# Mutating a minibinder against a UspA domain-containing protein

The starting design was a 63-residue minibinder that lay with its first strand paired to a target strand and its helix resting alongside. The target was a UspA domain-containing protein from Selaginella moellendorffii.

Target sequence: MTRNVGIAIDLSPTSRYALRWALEHFARDGDHIFVLVVRKKEGEDTALFEKAGTPLIPMHDYDEHVLDKYGIQPDPEVFATIREHREKKKFAVDGKVYYGDAREKIIEAVGDLKLDLLVLGSRGLGTVKRALLGSVSNYVINNAPCPVTVVKLPESQSNS

Starting binder sequence: DPENEMEIIVKIKKELVPKYGQMFLDVFLKLKKEMKEKYPDRKTTVSSEVDENGDLIITLRVR

A model of the two together, with the target as the first chain:
């Protein structure tokens, strides 16, 4: 059975760690992975996508011109992580960029993409259970209409 | 080291527990086996609890 799995990233170290962990340990053959990015509205370049976000962007087809049109700077680590794990497991990965308030847009994505589950990184070094979440993670875990998994970044892991 | 702890938590709202509760418990128990194999020298635990709102919380820790 195919699961629709959303992984929300904001290019912070915590969210990149959550992506890597989810792809390595949580993703299964047959999953459809949606990498969700929410950007602040800025300038006219994003106006066309403010209502519903970008079209789905196959993660193996990213090029600089497409990403520049959406106001996204490529993160080479994200690309490398996705490519590495797709070679090992049979899952589909699409990106989707939303513009606006991350709290609201991540919730909208659950319905828009019919997500069965959602993965986020924790904010800073806190735990989900004890209210040390960032404002986005806290809002999403309490309001999303699907299960929300939060991945905590190890504090002393290798920085290299 | 205590500073290398990994923690994965899922929260499942009360109304979703009948649909997702057992499924995620099974997922987390499978993850526990995988983490024990990957990190045999570390302690891996899975626990669950129900909070004040009836929401199910399942936690995996690798210490």
């Amino acid at each position: 059975m195919t699961r629709n799995v959303g992984i929300a990233i904001d290019l912070s170290p915590t969210s990149r760690y959550a992506l890597r962990w989810a792809l390595e340990h949580f993703a299964r053959d047959g999953d459809h992975i949606f990498v969700l990015v929410v950007r602040k509205k800025e300038g006219e370049d994003t106006a066309l996508f403010e209502k519903a976000g970008t079209p789905l962007i196959p993660m193996h087809d990213y090029d600089e011109h497409v990403l520049d049109k959406y106001g996204i700077q490529p993160d080479p680590e994200v690309f490398a992580t996705i490519r590495e794990h797709r070679e090992k497991k049979k899952f589909a990965v699409d990106g989707k960029v939303y513009y606006g308030d991350a709290r609201e847009k991540i919730i909208e994505a659950v319905g828009d993409l019919k997500l069965d589950l959602l993965v986020l990184g924790s904010r800073g070094l806190g735990t989900v259970k004890r209210a040390l979440l960032g404002s986005v993670s806290n809002y999403v875990i309490n309001n999303a209409p699907c299960p929300v998994t939060v991945v905590k970044l190890p504090e002393s892991q290798s920085n290299s | 080291d205590p500073e290398n702890e990994m923690e994965i938590i899922v929260k499942i709202k009360k109304e979703l527990v009948p649909k997702y509760g057992q499924m995620f418990l099974d997922v987390f128990l499978k993850l526990k086996k995988e983490m024990k194999e990957k990190y045999p020298d570390r302690k891996t635990t899975v626990s669950s609890e129900v909070d004040e709102n009836g929401d199910l919380i399942i936690t995996l820790r690798v210490r």

Binder Glu7, Ile9 and Lys11 formed backbone hydrogen bonds with target Lys152, Val150 and Val148. Binder Ile8, Ile12 and the helix covered a largely hydrophobic target surface that included Trp21, His25, Phe26, Leu117 and Pro147.

All structures and binding effects here are predictions, not experimental findings. Each variant was made from, and compared with, the best design so far, called the baseline. Mutations always refer to the binder.

## p.Ile9His + p.Lys13Tyr

This pair was predicted to impair binding severely. Binder His9 kept the backbone bond to target Val150 and added packing there, while Tyr13 lost the lysine's hydrogen bond to the backbone of target Asn142. Either that loss or a polar ring beside a hydrophobic strand residue may have been costly.

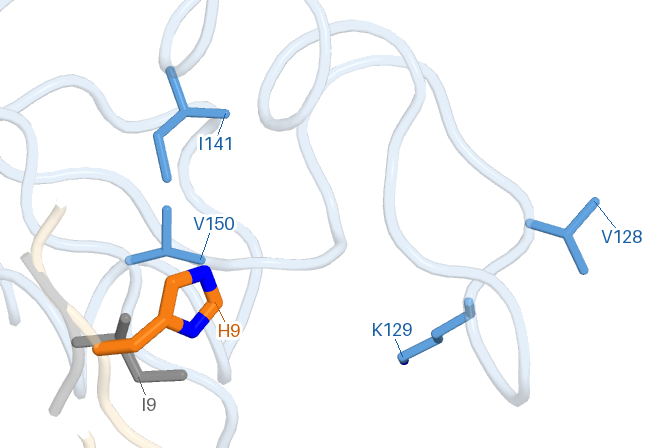
Close-up of p.Ile9His, with the old side chain gray, the new one orange, and target Val128, Lys129, Ile141 and Val150 blue. Each close-up shows one of several predicted models, with close polar atoms joined by dashes; the text follows the consensus of the predictions, so the two can differ.

## p.Asp1Met + p.Glu34His

The variant came out ahead in the prediction and became the baseline. Binder Glu34 had only grazed target His25, whereas His34 packed against it, plausibly because a ring offers a broader surface. Binder position 1 made no lasting contact in either form, although the two mutations were not tested separately.

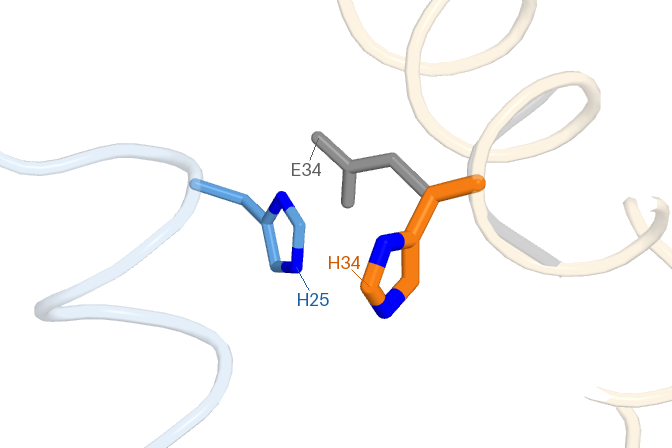
The p.Glu34His site beside target His25, with the old binder laid onto the new pose.

## p.Met23Lys + p.His34Phe

The prediction put this variant far behind. Binder Phe34 still lay against target His25, but Lys23 gave up the methionine's packing with target Arg28, possibly through charge repulsion. Binder Leu16, Tyr20 and Phe24 also lost their respective contacts with target Pro147, Leu117 and Phe26, suggesting a less snugly seated helix.

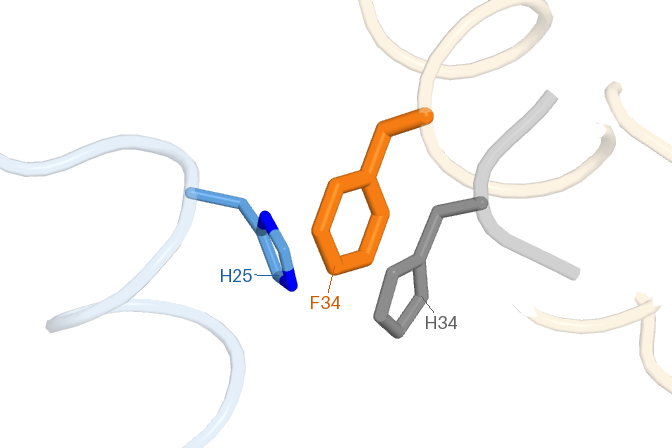
The p.His34Phe site with target His25.

## p.Glu3Thr + p.Asn4Leu + p.Glu7Tyr + p.Tyr20Arg

Together, these mutations were predicted to impair binding greatly. The variant could not be placed reliably, so its contacts were unknown. In the baseline, binder Glu7 formed a salt bridge with target Lys152, and binder Tyr20 covered target Leu117 and Pro147. A charged arginine would probably suit that hydrophobic patch poorly.

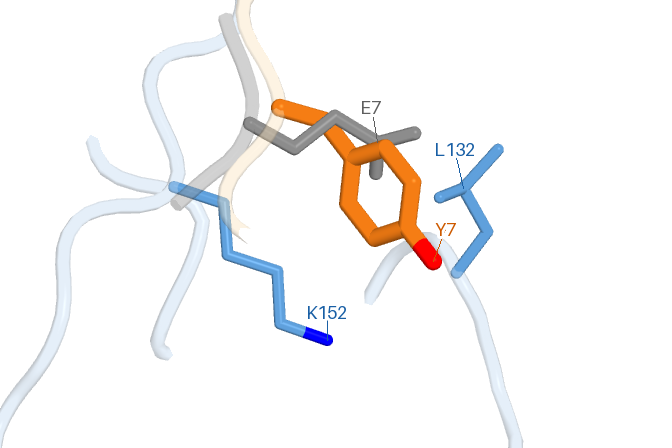
A view of p.Glu7Tyr with target Leu132 and Lys152.

## p.Glu3Arg + p.Val10Ala

Predicted binding was essentially unchanged, and the baseline stayed. Binder Ala10 still reached target Thr149 despite its smaller size, and Arg3 lost only a glancing contact with target Ser156. Neither original side chain appeared essential in this setting.

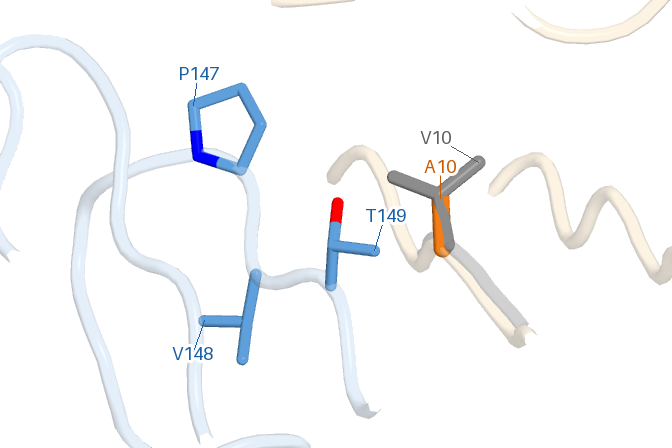
The p.Val10Ala site with target Pro147, Val148 and Thr149.

## p.Glu3Trp + p.Lys11Arg

This variant came out about level in the prediction and was not kept. Binder Arg11, long and positive like lysine, preserved the packing with target Ile141 and the hydrogen bonds to target Asn142 and Val148. Binder Trp3 gained contact with target Pro154 as binder Met6 lost it, perhaps an even trade.

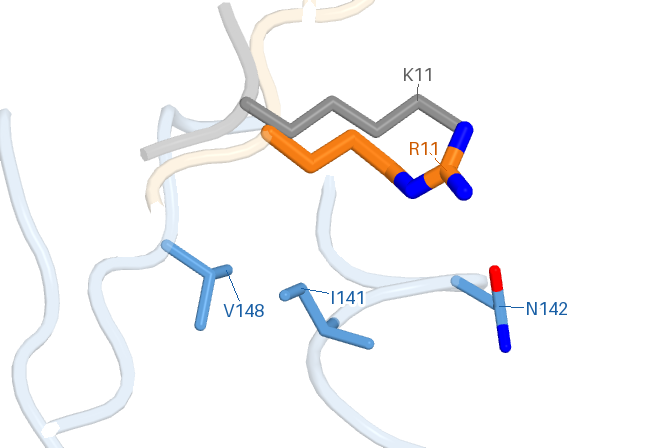
Target Ile141, Asn142 and Val148 around p.Lys11Arg.

## p.Met1Glu + p.Glu7Tyr + p.Lys13Arg + p.Leu31Lys

These mutations left predicted binding about the same, and none was carried forward. The pose shifted. Binder Tyr7 exchanged the salt bridge to target Lys152 for hydrogen bonds and packing with target Ser122 and Leu132, while binder Arg13 reached target Ala144 and Pro145. Binder Lys31 still rested on target Trp21 and His25, but binder His34 left the latter. Gains and losses may have cancelled.

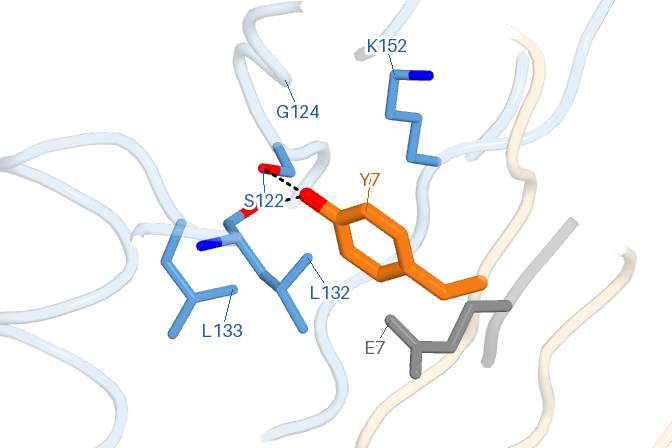
The p.Glu7Tyr site with target Ser122, Gly124, Leu132, Leu133 and Lys152.

## p.Glu3Met + p.Glu7Gln + p.Ile12Leu + p.Phe24Tyr

This set fell far behind in the prediction. Neutral Gln7 kept the binder's backbone bond to target Lys152 but lost the salt bridge. Binder Leu12 and Tyr24 retained their partners, including target Pro147, yet binder Tyr20 slipped off target Leu117. Altered branching or an added hydroxyl may have disturbed the hydrophobic fit.

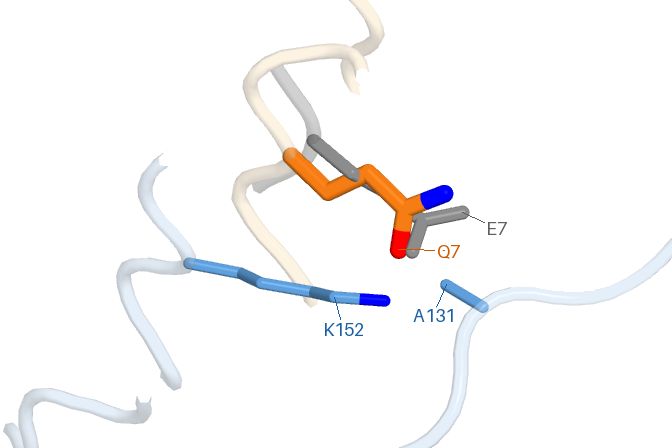
A view of p.Glu7Gln with target Ala131 and Lys152.

## p.Glu7Arg + p.Ile9Val

The pair was predicted to impair binding. Both backbone bonds survived, but binder Arg7 lost the salt bridge and packing with target Lys152 and touched target Gly126 instead. Binder Leu16 also lost target Pro147. Charge reversal was a plausible cause, though the shorter Val9 could have contributed.

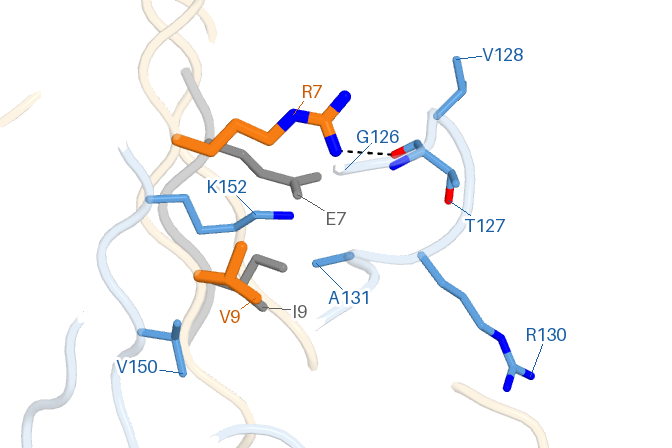
The p.Glu7Arg + p.Ile9Val sites with target residues including Gly126, Val128, Val150 and Lys152.

## p.Val10Ala + p.Lys11Asn

In the prediction, this variant came out far behind. Binder Asn11 kept its backbone pairing but lost the hydrogen bond to target Asn142, and binder Ala10 now only skimmed target Val148 and Thr149. A new salt bridge from binder Asp51 to target Arg130 did not compensate. Since Ala10 and Arg11 had each been tolerated earlier, asparagine's short reach was the likelier problem.

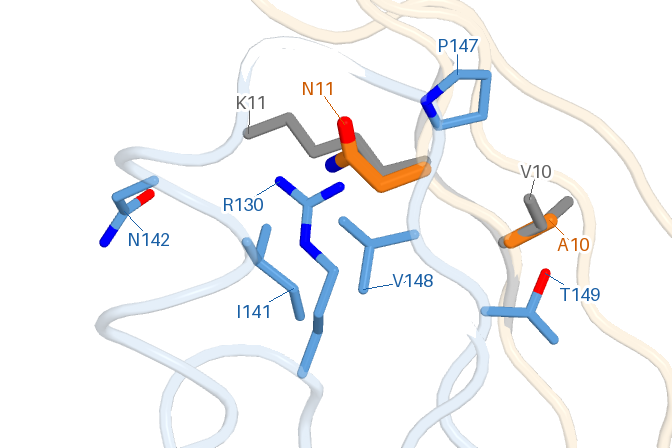
The p.Val10Ala + p.Lys11Asn sites with target Arg130, Ile141, Asn142, Pro147, Val148 and Thr149.

## p.Glu3Tyr + p.Glu7Ala + p.Leu16Glu + p.Tyr20Phe

The combination was predicted to impair binding sharply, and no dependable pose emerged. Binder Ala7 could not supply the former salt bridge to target Lys152. Binder Glu16 put a charge where leucine had covered target Cys146 and Pro147. Both were plausible liabilities, but their effects could not be separated from the other mutations.

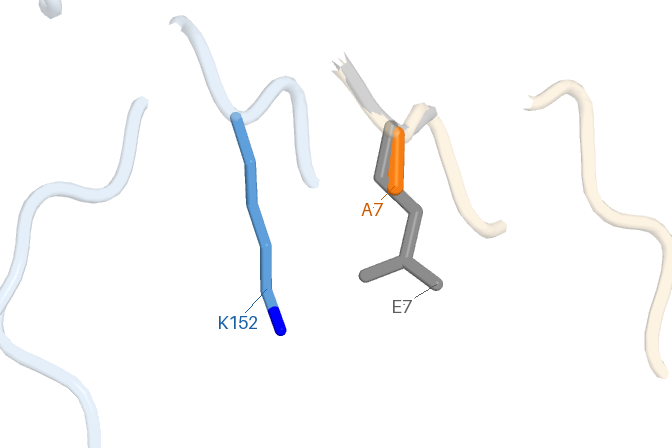
The p.Glu7Ala site and target Lys152, with the variant laid onto the baseline's pose.

## p.Leu31Gln + p.Ser47Tyr

This pair was predicted to improve binding, and both mutations entered the baseline. Binder Gln31 preserved leucine's packing against target Trp21 and His25 and added hydrogen bonds to both. Those rings carry polar nitrogens, which may explain why an amide suited them. Binder position 47, on the second strand, had no stable target contact before or after, though an indirect contribution remained possible.

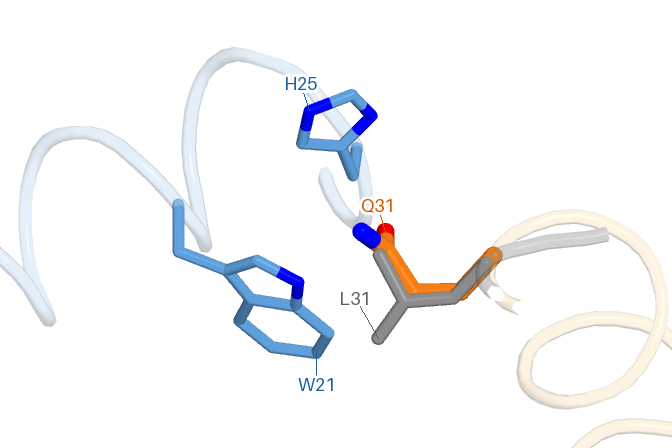
Target Trp21 and His25 beside p.Leu31Gln.

## p.Ile12Met + p.Lys13Ile

The variant landed far behind in the prediction, with no trustworthy pose to explain why. Binder Ile12 had rested on target Pro147, and binder Lys13 had brushed target Asn142 and Ala144. Losing a strand-favoring, beta-branched residue or making the adjoining loop hydrophobic might have unsettled this end of the strand.

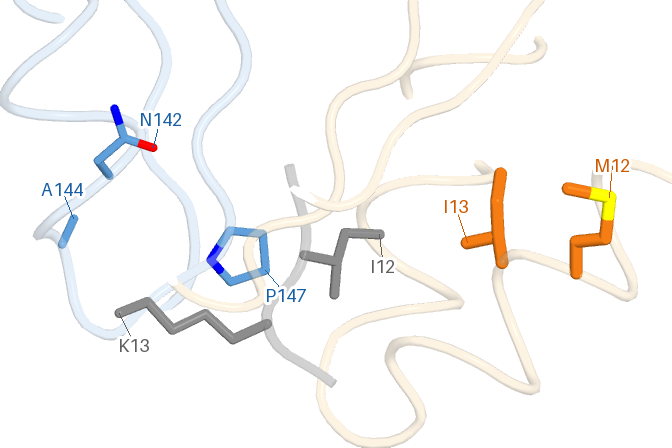
The p.Ile12Met + p.Lys13Ile variant laid onto the baseline's pose, with target Asn142, Ala144 and Pro147.

## p.Pro2Asn + p.Met6Leu + p.Ile8Val + p.Met35Tyr

These mutations came out ahead in the prediction, and all were carried forward. Binder Tyr35 hydrogen-bonded to target Tyr17, which the methionine had scarcely reached, and binder Met1 and Glu3 also gathered on that residue. Binder Leu6 kept target Tyr17 while trading target Pro154 for Leu153. Binder Asn2 met target Ser160, and binder Val8 retained target Trp21 and Val151. The new cluster probably helped, but no single mutation could be credited.

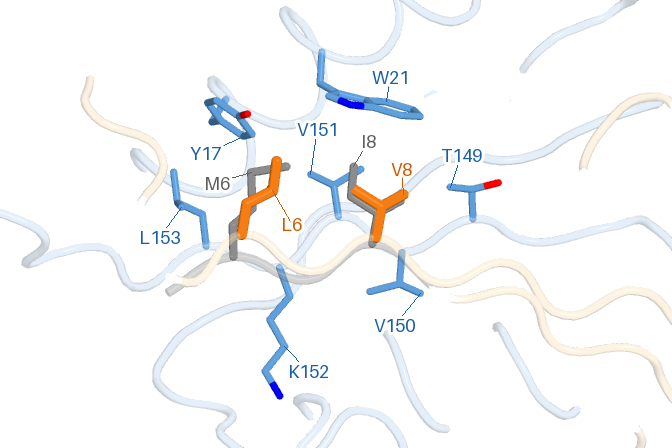
The p.Met6Leu + p.Ile8Val sites with target residues including Tyr17, Trp21, Val151 and Leu153.

## p.Leu6Arg + p.Glu7Lys + p.Glu49Asp + p.Thr59Ala

This set was predicted to impair binding heavily. Binder Lys7 placed a positive charge near target Lys152, where the salt bridge had been. Binder Arg6 hydrogen-bonded to target Tyr17, but leucine's packing there vanished, as did the contacts that binder Met1 and Glu3 had made with it. Binder positions 49 and 59 stayed off the interface, making repulsion and the disrupted cluster the likelier causes.

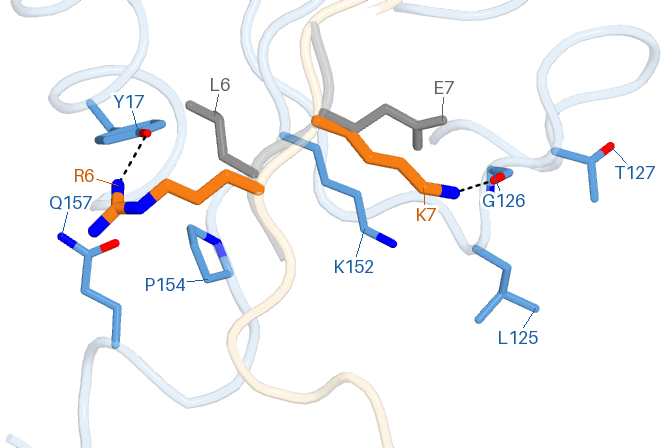
The p.Leu6Arg + p.Glu7Lys sites with target residues including Tyr17, Lys152 and Pro154.

## p.Leu16Met + p.Glu49Lys

The prediction showed no appreciable change, so the baseline stood. Binder Met16 kept target Cys146 and Pro147 and added Pro145, consistent with a site that accepts a similar hydrophobic side chain. Binder Met23 lost target Arg28, while binder Lys49 remained outside the interface.

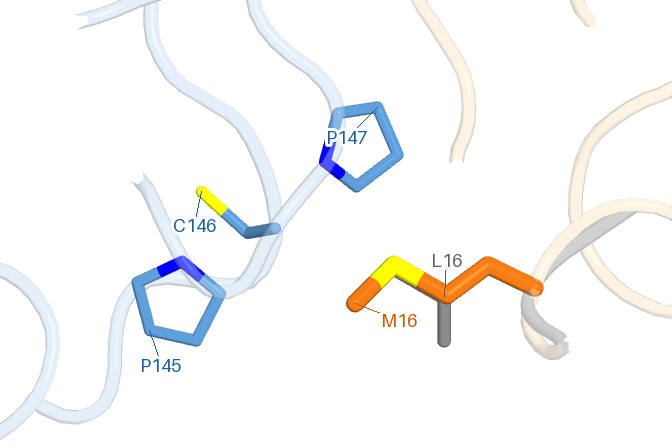
Target Pro145, Cys146 and Pro147 around p.Leu16Met.

## p.Asn2Gly + p.Ile9Arg + p.Val27Leu + p.His34Asn

This variant trailed far behind in the prediction. Binder Gly2 and Asn34 lost the contacts with target Ser160 and His25, respectively, and binder Met1 and Glu3 withdrew from target Tyr17. Binder Arg9 kept its backbone bond, and binder Leu27 still met target Phe26. The losses may have outweighed a new hydrogen bond from binder Tyr35 to target Trp21.

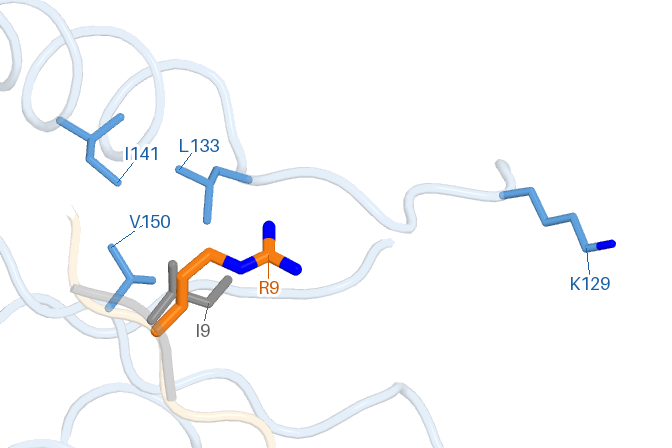
A view of p.Ile9Arg with target Lys129, Leu133, Ile141 and Val150.

## p.Met1Arg + p.Glu3Arg

The two arginines were predicted to impair binding. Binder Met1 had packed against target Tyr17 and Leu153, and binder Glu3 had hydrogen-bonded to that tyrosine; neither replacement held a contact. Arg3 had been tolerated before those interactions existed, suggesting that a position's importance can change as its neighbors do.

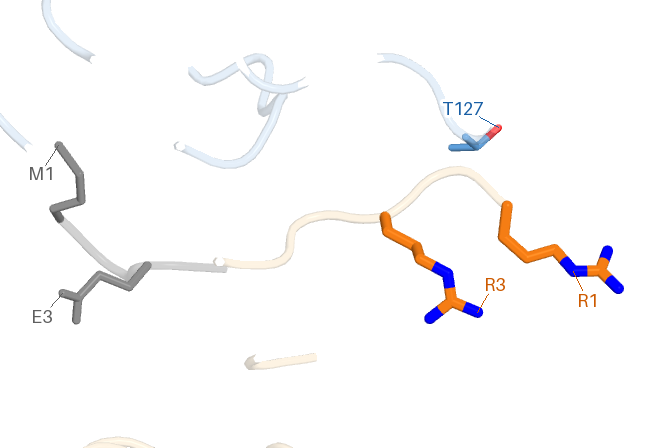
The p.Met1Arg + p.Glu3Arg sites and target Thr127, with the old binder laid onto the new pose.

## The final design and what the target favored

The best design carried p.Asp1Met + p.Pro2Asn + p.Met6Leu + p.Ile8Val + p.Leu31Gln + p.Glu34His + p.Met35Tyr + p.Ser47Tyr and came out far ahead of the start in the prediction.

Final binder sequence: MNENELEVIVKIKKELVPKYGQMFLDVFLKQKKHYKEKYPDRKTTVYSEVDENGDLIITLRVR

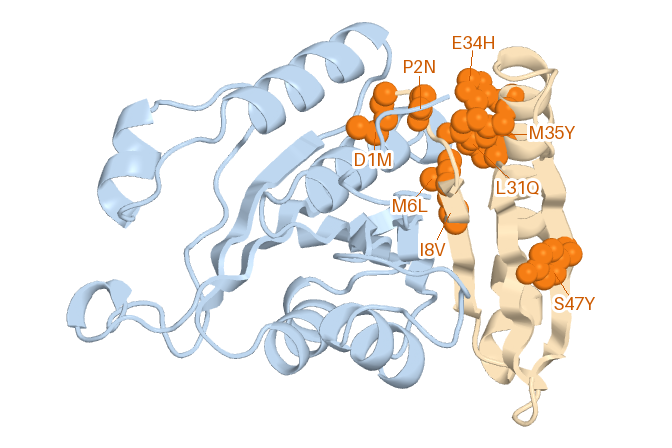
The whole final complex, with the target pale blue, the binder pale orange and side chains that differ from the start as orange spheres.

Because mutations always came in groups, preferences at single positions remained inferences. The predictions favored a binder strand paired with target Val148 to Lys152. Along it, they favored glutamate at position 7 facing target Lys152, isoleucine at 9 and 12, and a long hydrogen-bond donor, lysine or arginine, at 11 to reach target Asn142.

On the binder helix, they favored hydrophobic or aromatic side chains at 16, 20, 23, 24 and 27 over target Phe26, Leu117 and Pro147. Target Tyr17, Trp21 and His25 appeared to suit packing combined with hydrogen bonds, supplied among them by binder Met1, Glu3, Leu6, Val8, Gln31, His34 and Tyr35.

The predictions disfavored variants with charge at binder positions 6, 16, 20 or 23, positive charge at 7, a short side chain at 11, or arginines at 1 and 3 once that end of the binder had settled on target Tyr17.